The starting design is a nanobody modelled against a largely helical patch of shikimate kinase from Spirochaetales. Nothing here has been tested in an assay: the structures and all effects on binding are computed predictions.

Target sequence: MMKEYLFFCGIKHCGKTTLGKIIADMMGCKCIDNDDLAYALMEGYPSIRTFFREQGKQAFMEKEVEGLRLFLQENKEPCIVSLGGGACDNEPLMELIKYYGKSVYLKVSEQVLLKRILVDGVPPFLDVSDPKGSFSRLYAIRNECYGKKCDIVVNLPDYPDVQDTARYLFARL

Starting nanobody: QLQLVESGGGLVQAGGSMRLSCAASRNFTFDYAGWHRQAPGKQRELVAKIIFVILLSADSVKGRFTISRDNTKNTVYLQMNSLKVEDTAVYYCAAIDLSVHKRYWGQGTQVTVSS

Backbone model:
């Protein structure tokens, strides 16, 4: 019984979209990824990364807001929306979602997230010369931001079966 | 690889109607799809698009053209009514495959509106 939207927030690899889809199935609703809504408005760009590089962070954040606003205006049934990893920097986005529902910070420990992020080598958003240090700084900033701005904070366990993590999260929504 | 195949184009008299179809080569959800057109000597322009539940149309076709989809048939449609000579163009289907974040285009279908 969804009476309002749930907006899943968190650092990349926290499981926003994966857990969002599982919980959406439990609730009988959809799970929508806001990056997909934004990307659909990036005509002529082969990727979000290309758009971000050529048009900049401010233009990207404007697409995040525009895509979500259009969706919320047309969508009739509240659902789960997973927000991009940098959503807390987007003040207009964070204000928009307050009108439609509750934000949920999916908090995963720094150590667990770093392990997930490094599975396939050091990603582009980390400093190759100091991956742990650069991630620790990113984590501290994002954890504080989401902790302050989100309505609900859930400290997620690192269960081997994602279905168990989803049931844990669902019980605390 | 996703392939998109347009059909339904041809010759139509001004004031008439026509429905274009775009079929995907495999099971595919048209959550992000659109129709574009290119008249001779002009740049390709957006005509209508789907973004999940959002349906958008260009001002030049608003009220006359309607985009729709049937995901059970792996097909997206463009219903064109009250056609004008200036609607003459090659019409292209486009869709985004989110699993690879890649946009795909069909080969196009000619629509010719005679006065």

Residues are numbered sequentially along each chain, not by an antibody scheme. The binder's CDR2 loop lays Ile51, Phe52, Val53 and Ile54 across a mostly hydrophobic target surface that includes Leu37, Leu70 and Phe71, while its Lys49 pairs with target Glu43. Binder Tyr32 in CDR1 and Leu98 in CDR3 both meet target Asp36. This design is the first running best.

What happens on changing binder isoleucine 96 to valine? The isoleucine, in CDR3, only grazes target Tyr39. The variant is predicted to bind worse. It cannot be placed reliably on the target, so any reason is tentative, but the shorter valine may fall out of reach of the aromatic ring.

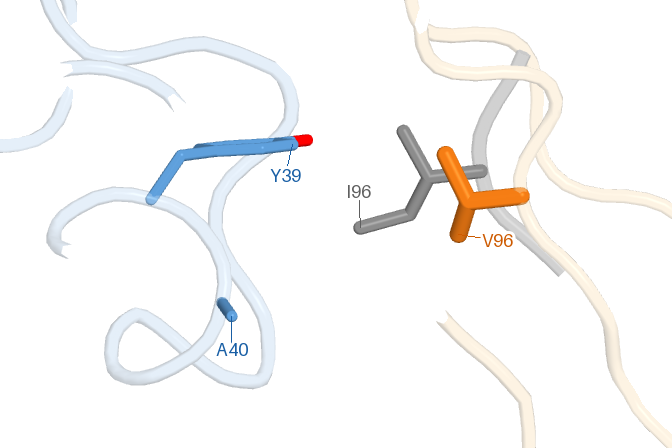
Isoleucine 96 to valine near target Tyr39 and Ala40, with the old side chain in gray, the new one in orange and target residues in blue. These views use one predicted model apiece and draw its polar contacts as dashes; a bond that most other predictions lack is treated as absent in the text.

What about isoleucine 96 to leucine, at the same light contact with target Tyr39? Predicted binding is essentially unchanged, and isoleucine stays. Leucine rests more fully against Tyr39, to no clear benefit. Taken with valine, this suggests that side-chain size matters more here than where the chain branches.

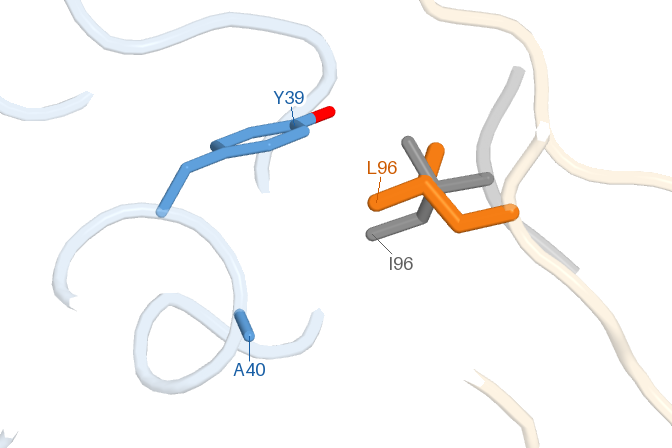
Isoleucine 96 to leucine, beside target Tyr39 and Ala40.

How does the binder respond to changing lysine 49 to glutamate? This CDR2 lysine forms a salt bridge with target Glu43 and a hydrogen bond to the backbone of Ala40. Predicted affinity falls. No dependable bound structure emerges, but glutamate cannot donate that hydrogen bond, and its negative charge probably repels Glu43.

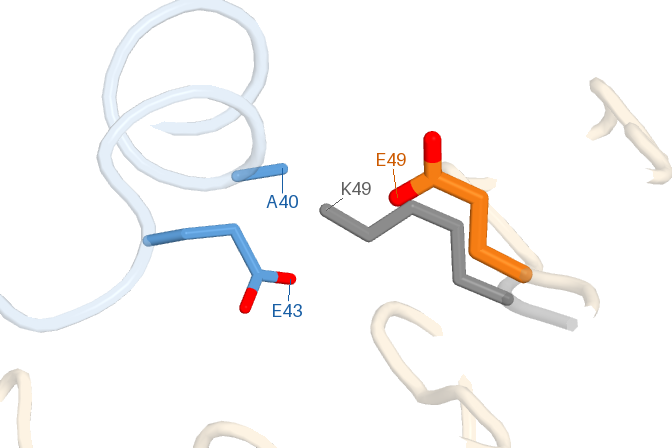
Lysine 49 to glutamate, with target Ala40 and Glu43.

What follows from changing isoleucine 54 to methionine? In CDR2, the isoleucine lies against target Leu70 and Phe71. The replacement is expected to reduce affinity. Its contacts are too uncertain to describe, though a flexible methionine may fit this helical surface less snugly than a compact, branched side chain.

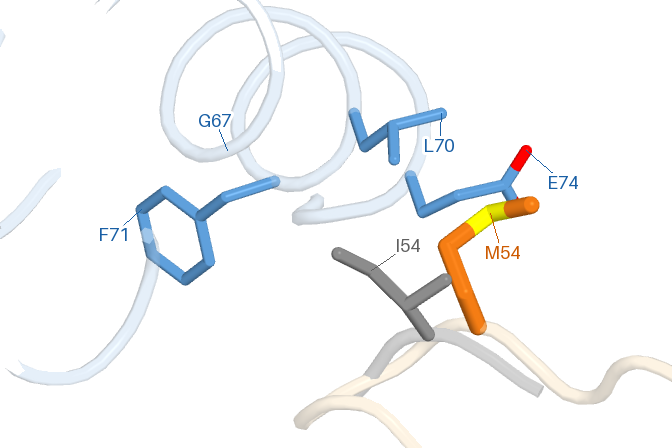
Isoleucine 54 to methionine, near target Leu70, Phe71 and Glu74.

Next door, what is the effect of valine 53 to tryptophan? The valine touches target Phe71, Glu74 and Asn75 at the end of a helix. Predicted binding is reduced, so the starting design remains the running best. The variant's placement is uncertain; the large indole ring may simply need more room than the site offers.

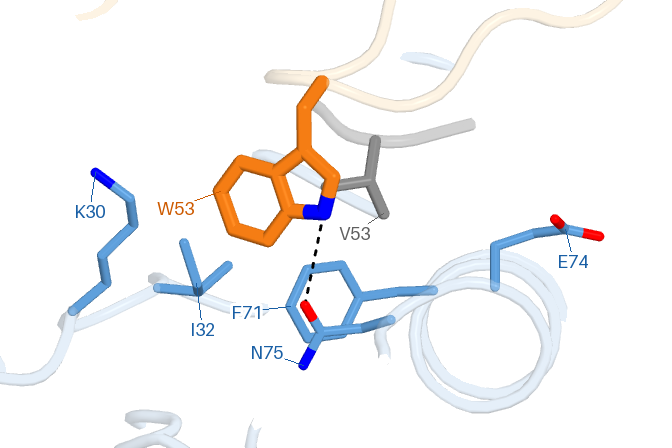
Valine 53 to tryptophan, among target Lys30, Ile32, Phe71, Glu74 and Asn75.

What does changing histidine 101 to lysine do? This CDR3 histidine brushes target Asp36, Tyr39 and Pro46. Predicted affinity rises, and the variant becomes the running best. Lys101 forms a salt bridge with Asp36. Histidine is mostly uncharged at neutral pH, so a longer, reliably positive side chain probably suits this acidic spot better.

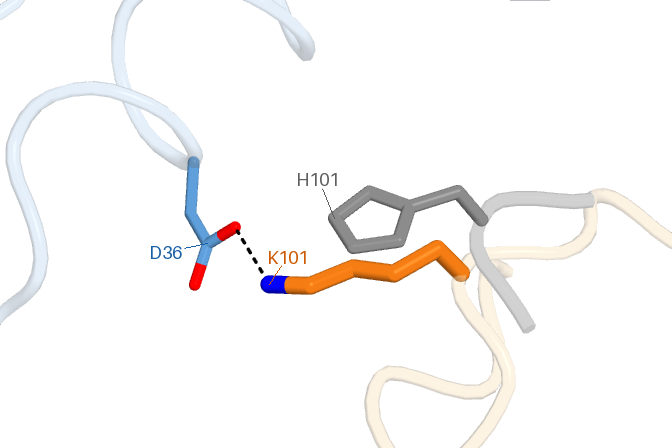
Histidine 101 to lysine, beside target Asp36.

How does serine 57 to tyrosine fare? The serine, in CDR2, has no consistent contact with the target. The variant is predicted to bind better, and Tyr57 joins Lys101 in the running best. Tyrosine makes no lasting contact either, and binder Ile54 loses its contact with target Glu74. The contacts do not explain this gain.

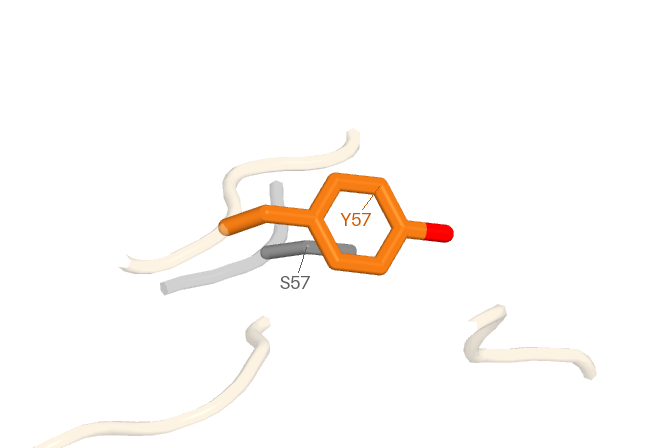
Serine 57 to tyrosine, with no target residue close enough to be drawn.

What comes of changing valine 53 to isoleucine? The valine still sits against target Phe71, Glu74 and Asn75. Predicted affinity stays about level, and valine is retained. Isoleucine meets the same residues, while binder Phe52 shifts from target Leu37 toward Lys30 and Phe71, and binder Tyr32 picks up Leu37. The site seems to accept an extra carbon without rewarding it.

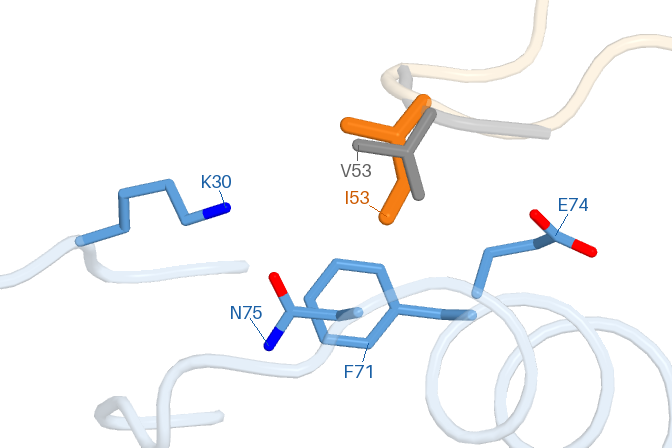
Valine 53 to isoleucine, with target Lys30, Phe71, Glu74 and Asn75.

And valine 53 to proline, starting from those same contacts? Predicted binding is greatly reduced. Proline keeps target Phe71 and Glu74 but loses Asn75, and binder Phe52 leaves target Leu37. New contacts from binder Ile54 and Ile96 do not compensate. Proline restricts the backbone and lacks an amide hydrogen, so it may distort the CDR2 loop.

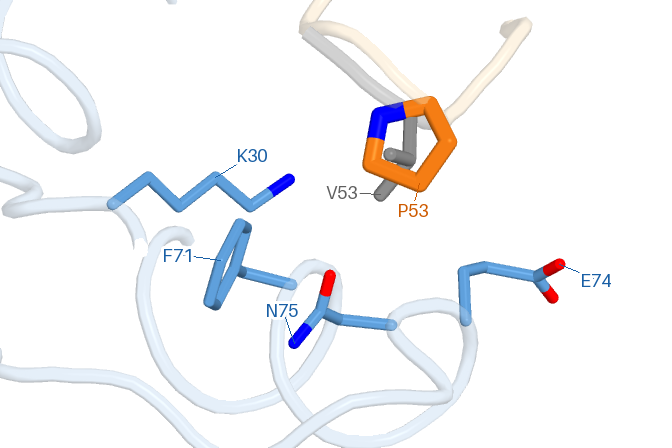
Valine 53 to proline, with target Lys30, Phe71, Glu74 and Asn75.

In CDR3, what results from changing leucine 98 to threonine? The leucine leans on target Asp36. Predicted affinity rises sharply, and Thr98 is carried forward. Threonine also touches Asp36. Elsewhere, binder Tyr32 gains target Leu37, binder Phe52 trades Leu37 for Phe71, and binder Ile54 regains Glu74. A small polar residue is plausibly a better neighbour for a carboxylate than a greasy leucine, although no new hydrogen bond is seen.

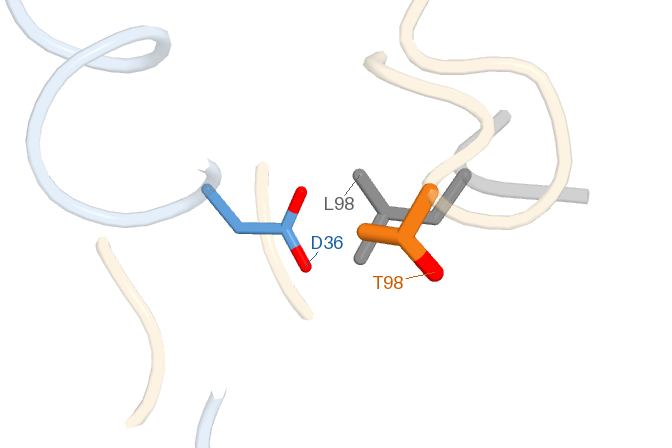
Leucine 98 to threonine, beside target Asp36.

Does changing phenylalanine 52 to leucine make a difference? In the running best, this CDR2 ring contacts target Ile32 and Phe71. The replacement is expected to enhance affinity and is kept. Leucine holds both partners and adds target Leu37, though binder Ile51 loses target Leu41. The smaller aliphatic side chain may settle into this hydrophobic patch more easily than a flat ring.

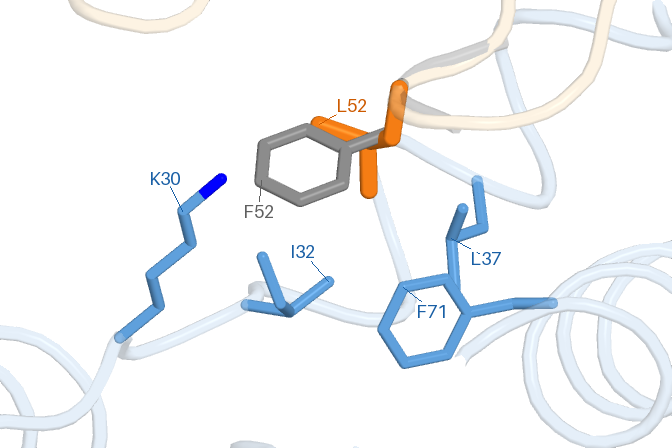
Phenylalanine 52 to leucine, among target Lys30, Ile32, Leu37 and Phe71.

What happens with isoleucine 54 to tyrosine? The isoleucine now touches target Leu70, Phe71 and Glu74. This variant is predicted to bind worse than the running best. Tyrosine keeps Leu70 and Glu74 but gives up Phe71. Together with the methionine result, this suggests that the position depends on isoleucine's compact shape as well as its hydrophobicity.

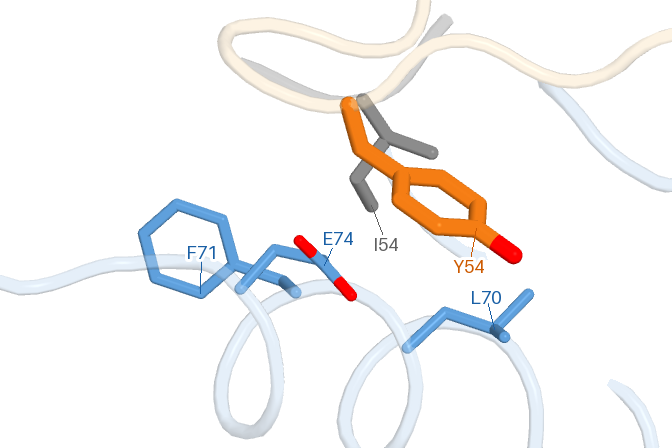
Isoleucine 54 to tyrosine, with target Leu70, Phe71 and Glu74.

In CDR1, how does tyrosine 32 to threonine compare? The tyrosine spans target Asp36, Leu37 and Ala40. Predicted affinity falls, and tyrosine stays. Threonine reaches only Ala40. Binder Ile51 and Val53 gain contacts, but Leu52 and Ile54 lose some, and binder Arg103 loses its backbone hydrogen bond to target Tyr39. The large ring probably helps seat the binder along this helix.

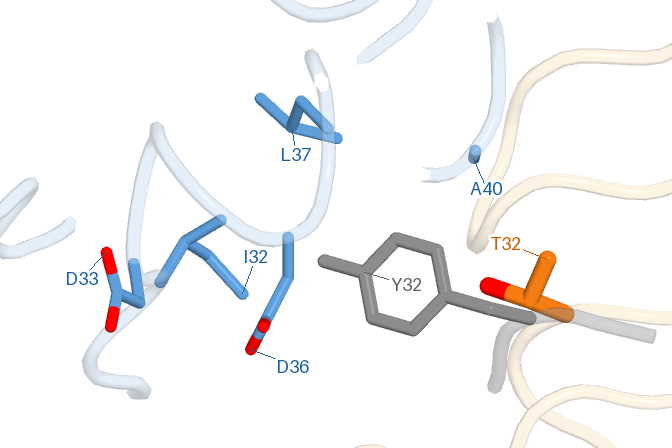
Tyrosine 32 to threonine, near target Asp36, Leu37 and Ala40.

What is the effect of isoleucine 51 to proline? At this stage the CDR2 isoleucine rests on target Ala40. The variant is predicted to bind far worse. Proline still touches Ala40, and binder Val53 gains target Phe71, but binder Ile54 loses Glu74, and binder Arg103 loses its backbone hydrogen bond and packing with Tyr39. Such scattered changes suggest that a constrained backbone alters how the whole binder sits.

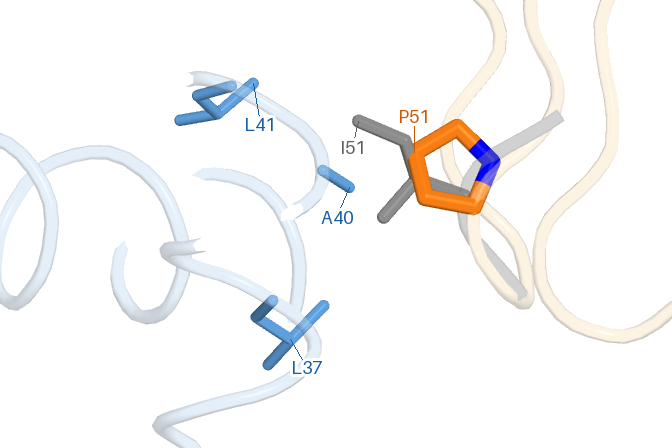
Isoleucine 51 to proline, with target Leu37, Ala40 and Leu41.

What about isoleucine 51 to asparagine, at that same contact with target Ala40? Predicted binding is strongly reduced, and isoleucine is retained. Asparagine only skims target Leu37, Ala40 and Leu41, whose nonpolar side chains offer its amide no hydrogen-bond partner. Both replacements here are consistent with a need for a substantial hydrophobic side chain on an unstrained backbone.

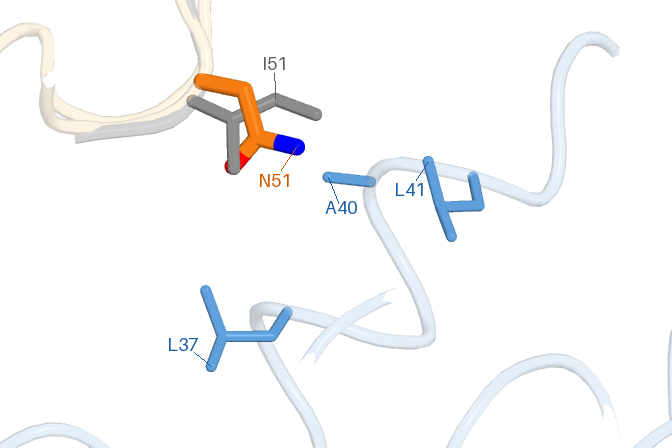
Isoleucine 51 to asparagine, with target Leu37, Ala40 and Leu41.

The best design overall combines histidine 101 to lysine, serine 57 to tyrosine, leucine 98 to threonine and phenylalanine 52 to leucine. It is predicted to bind far better than the start, and its interface is modelled with confidence.

Final nanobody: QLQLVESGGGLVQAGGSMRLSCAASRNFTFDYAGWHRQAPGKQRELVAKIILVILLYADSVKGRFTISRDNTKNTVYLQMNSLKVEDTAVYYCAAIDTSVKKRYWGQGTQVTVSS

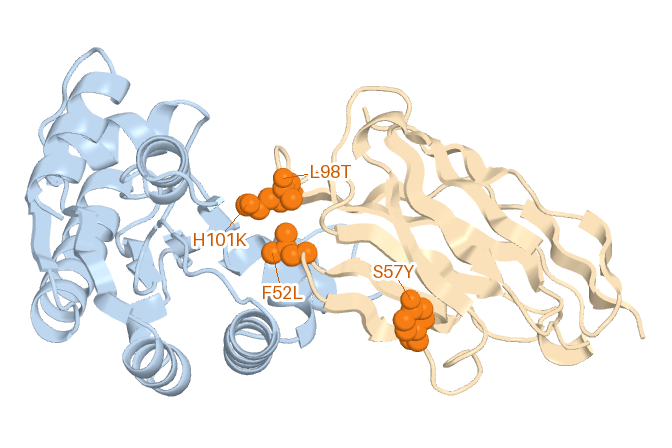
The final complex, with the target in pale blue, the binder in pale orange and the side chains that differ from the start as orange spheres.

Against this target, the predictions favor branched aliphatic side chains in CDR2. Binder Ile51 covers target Ala40, Leu52 meets target Ile32, Leu37 and Phe71, valine or isoleucine at 53 lies by target Glu74 and Asn75, and Ile54 sits on target Leu70, Phe71 and Glu74. They also favor the large ring of binder Tyr32 along the helix carrying target Leu37, and isoleucine or leucine at binder position 96 beside target Tyr39.

Around the target's acidic residues, the predictions favor positive or polar partners. Binder Lys49 pairs with target Glu43, binder Lys101 with target Asp33 and Asp36, and the binder's small Thr98 sits beside Asp36. Binder Tyr57 is preferred to serine for reasons the contacts leave open. In the final model, the binder's framework His36 hydrogen bonds to target Glu43, and its Arg103 to target Tyr39 and Met42, though neither position is varied. The choices to avoid are proline at binder positions 51 and 53 and asparagine at 51 above all, followed by a negative charge at 49, tryptophan at 53, methionine or tyrosine at 54, and the smaller threonine at 32 or valine at 96.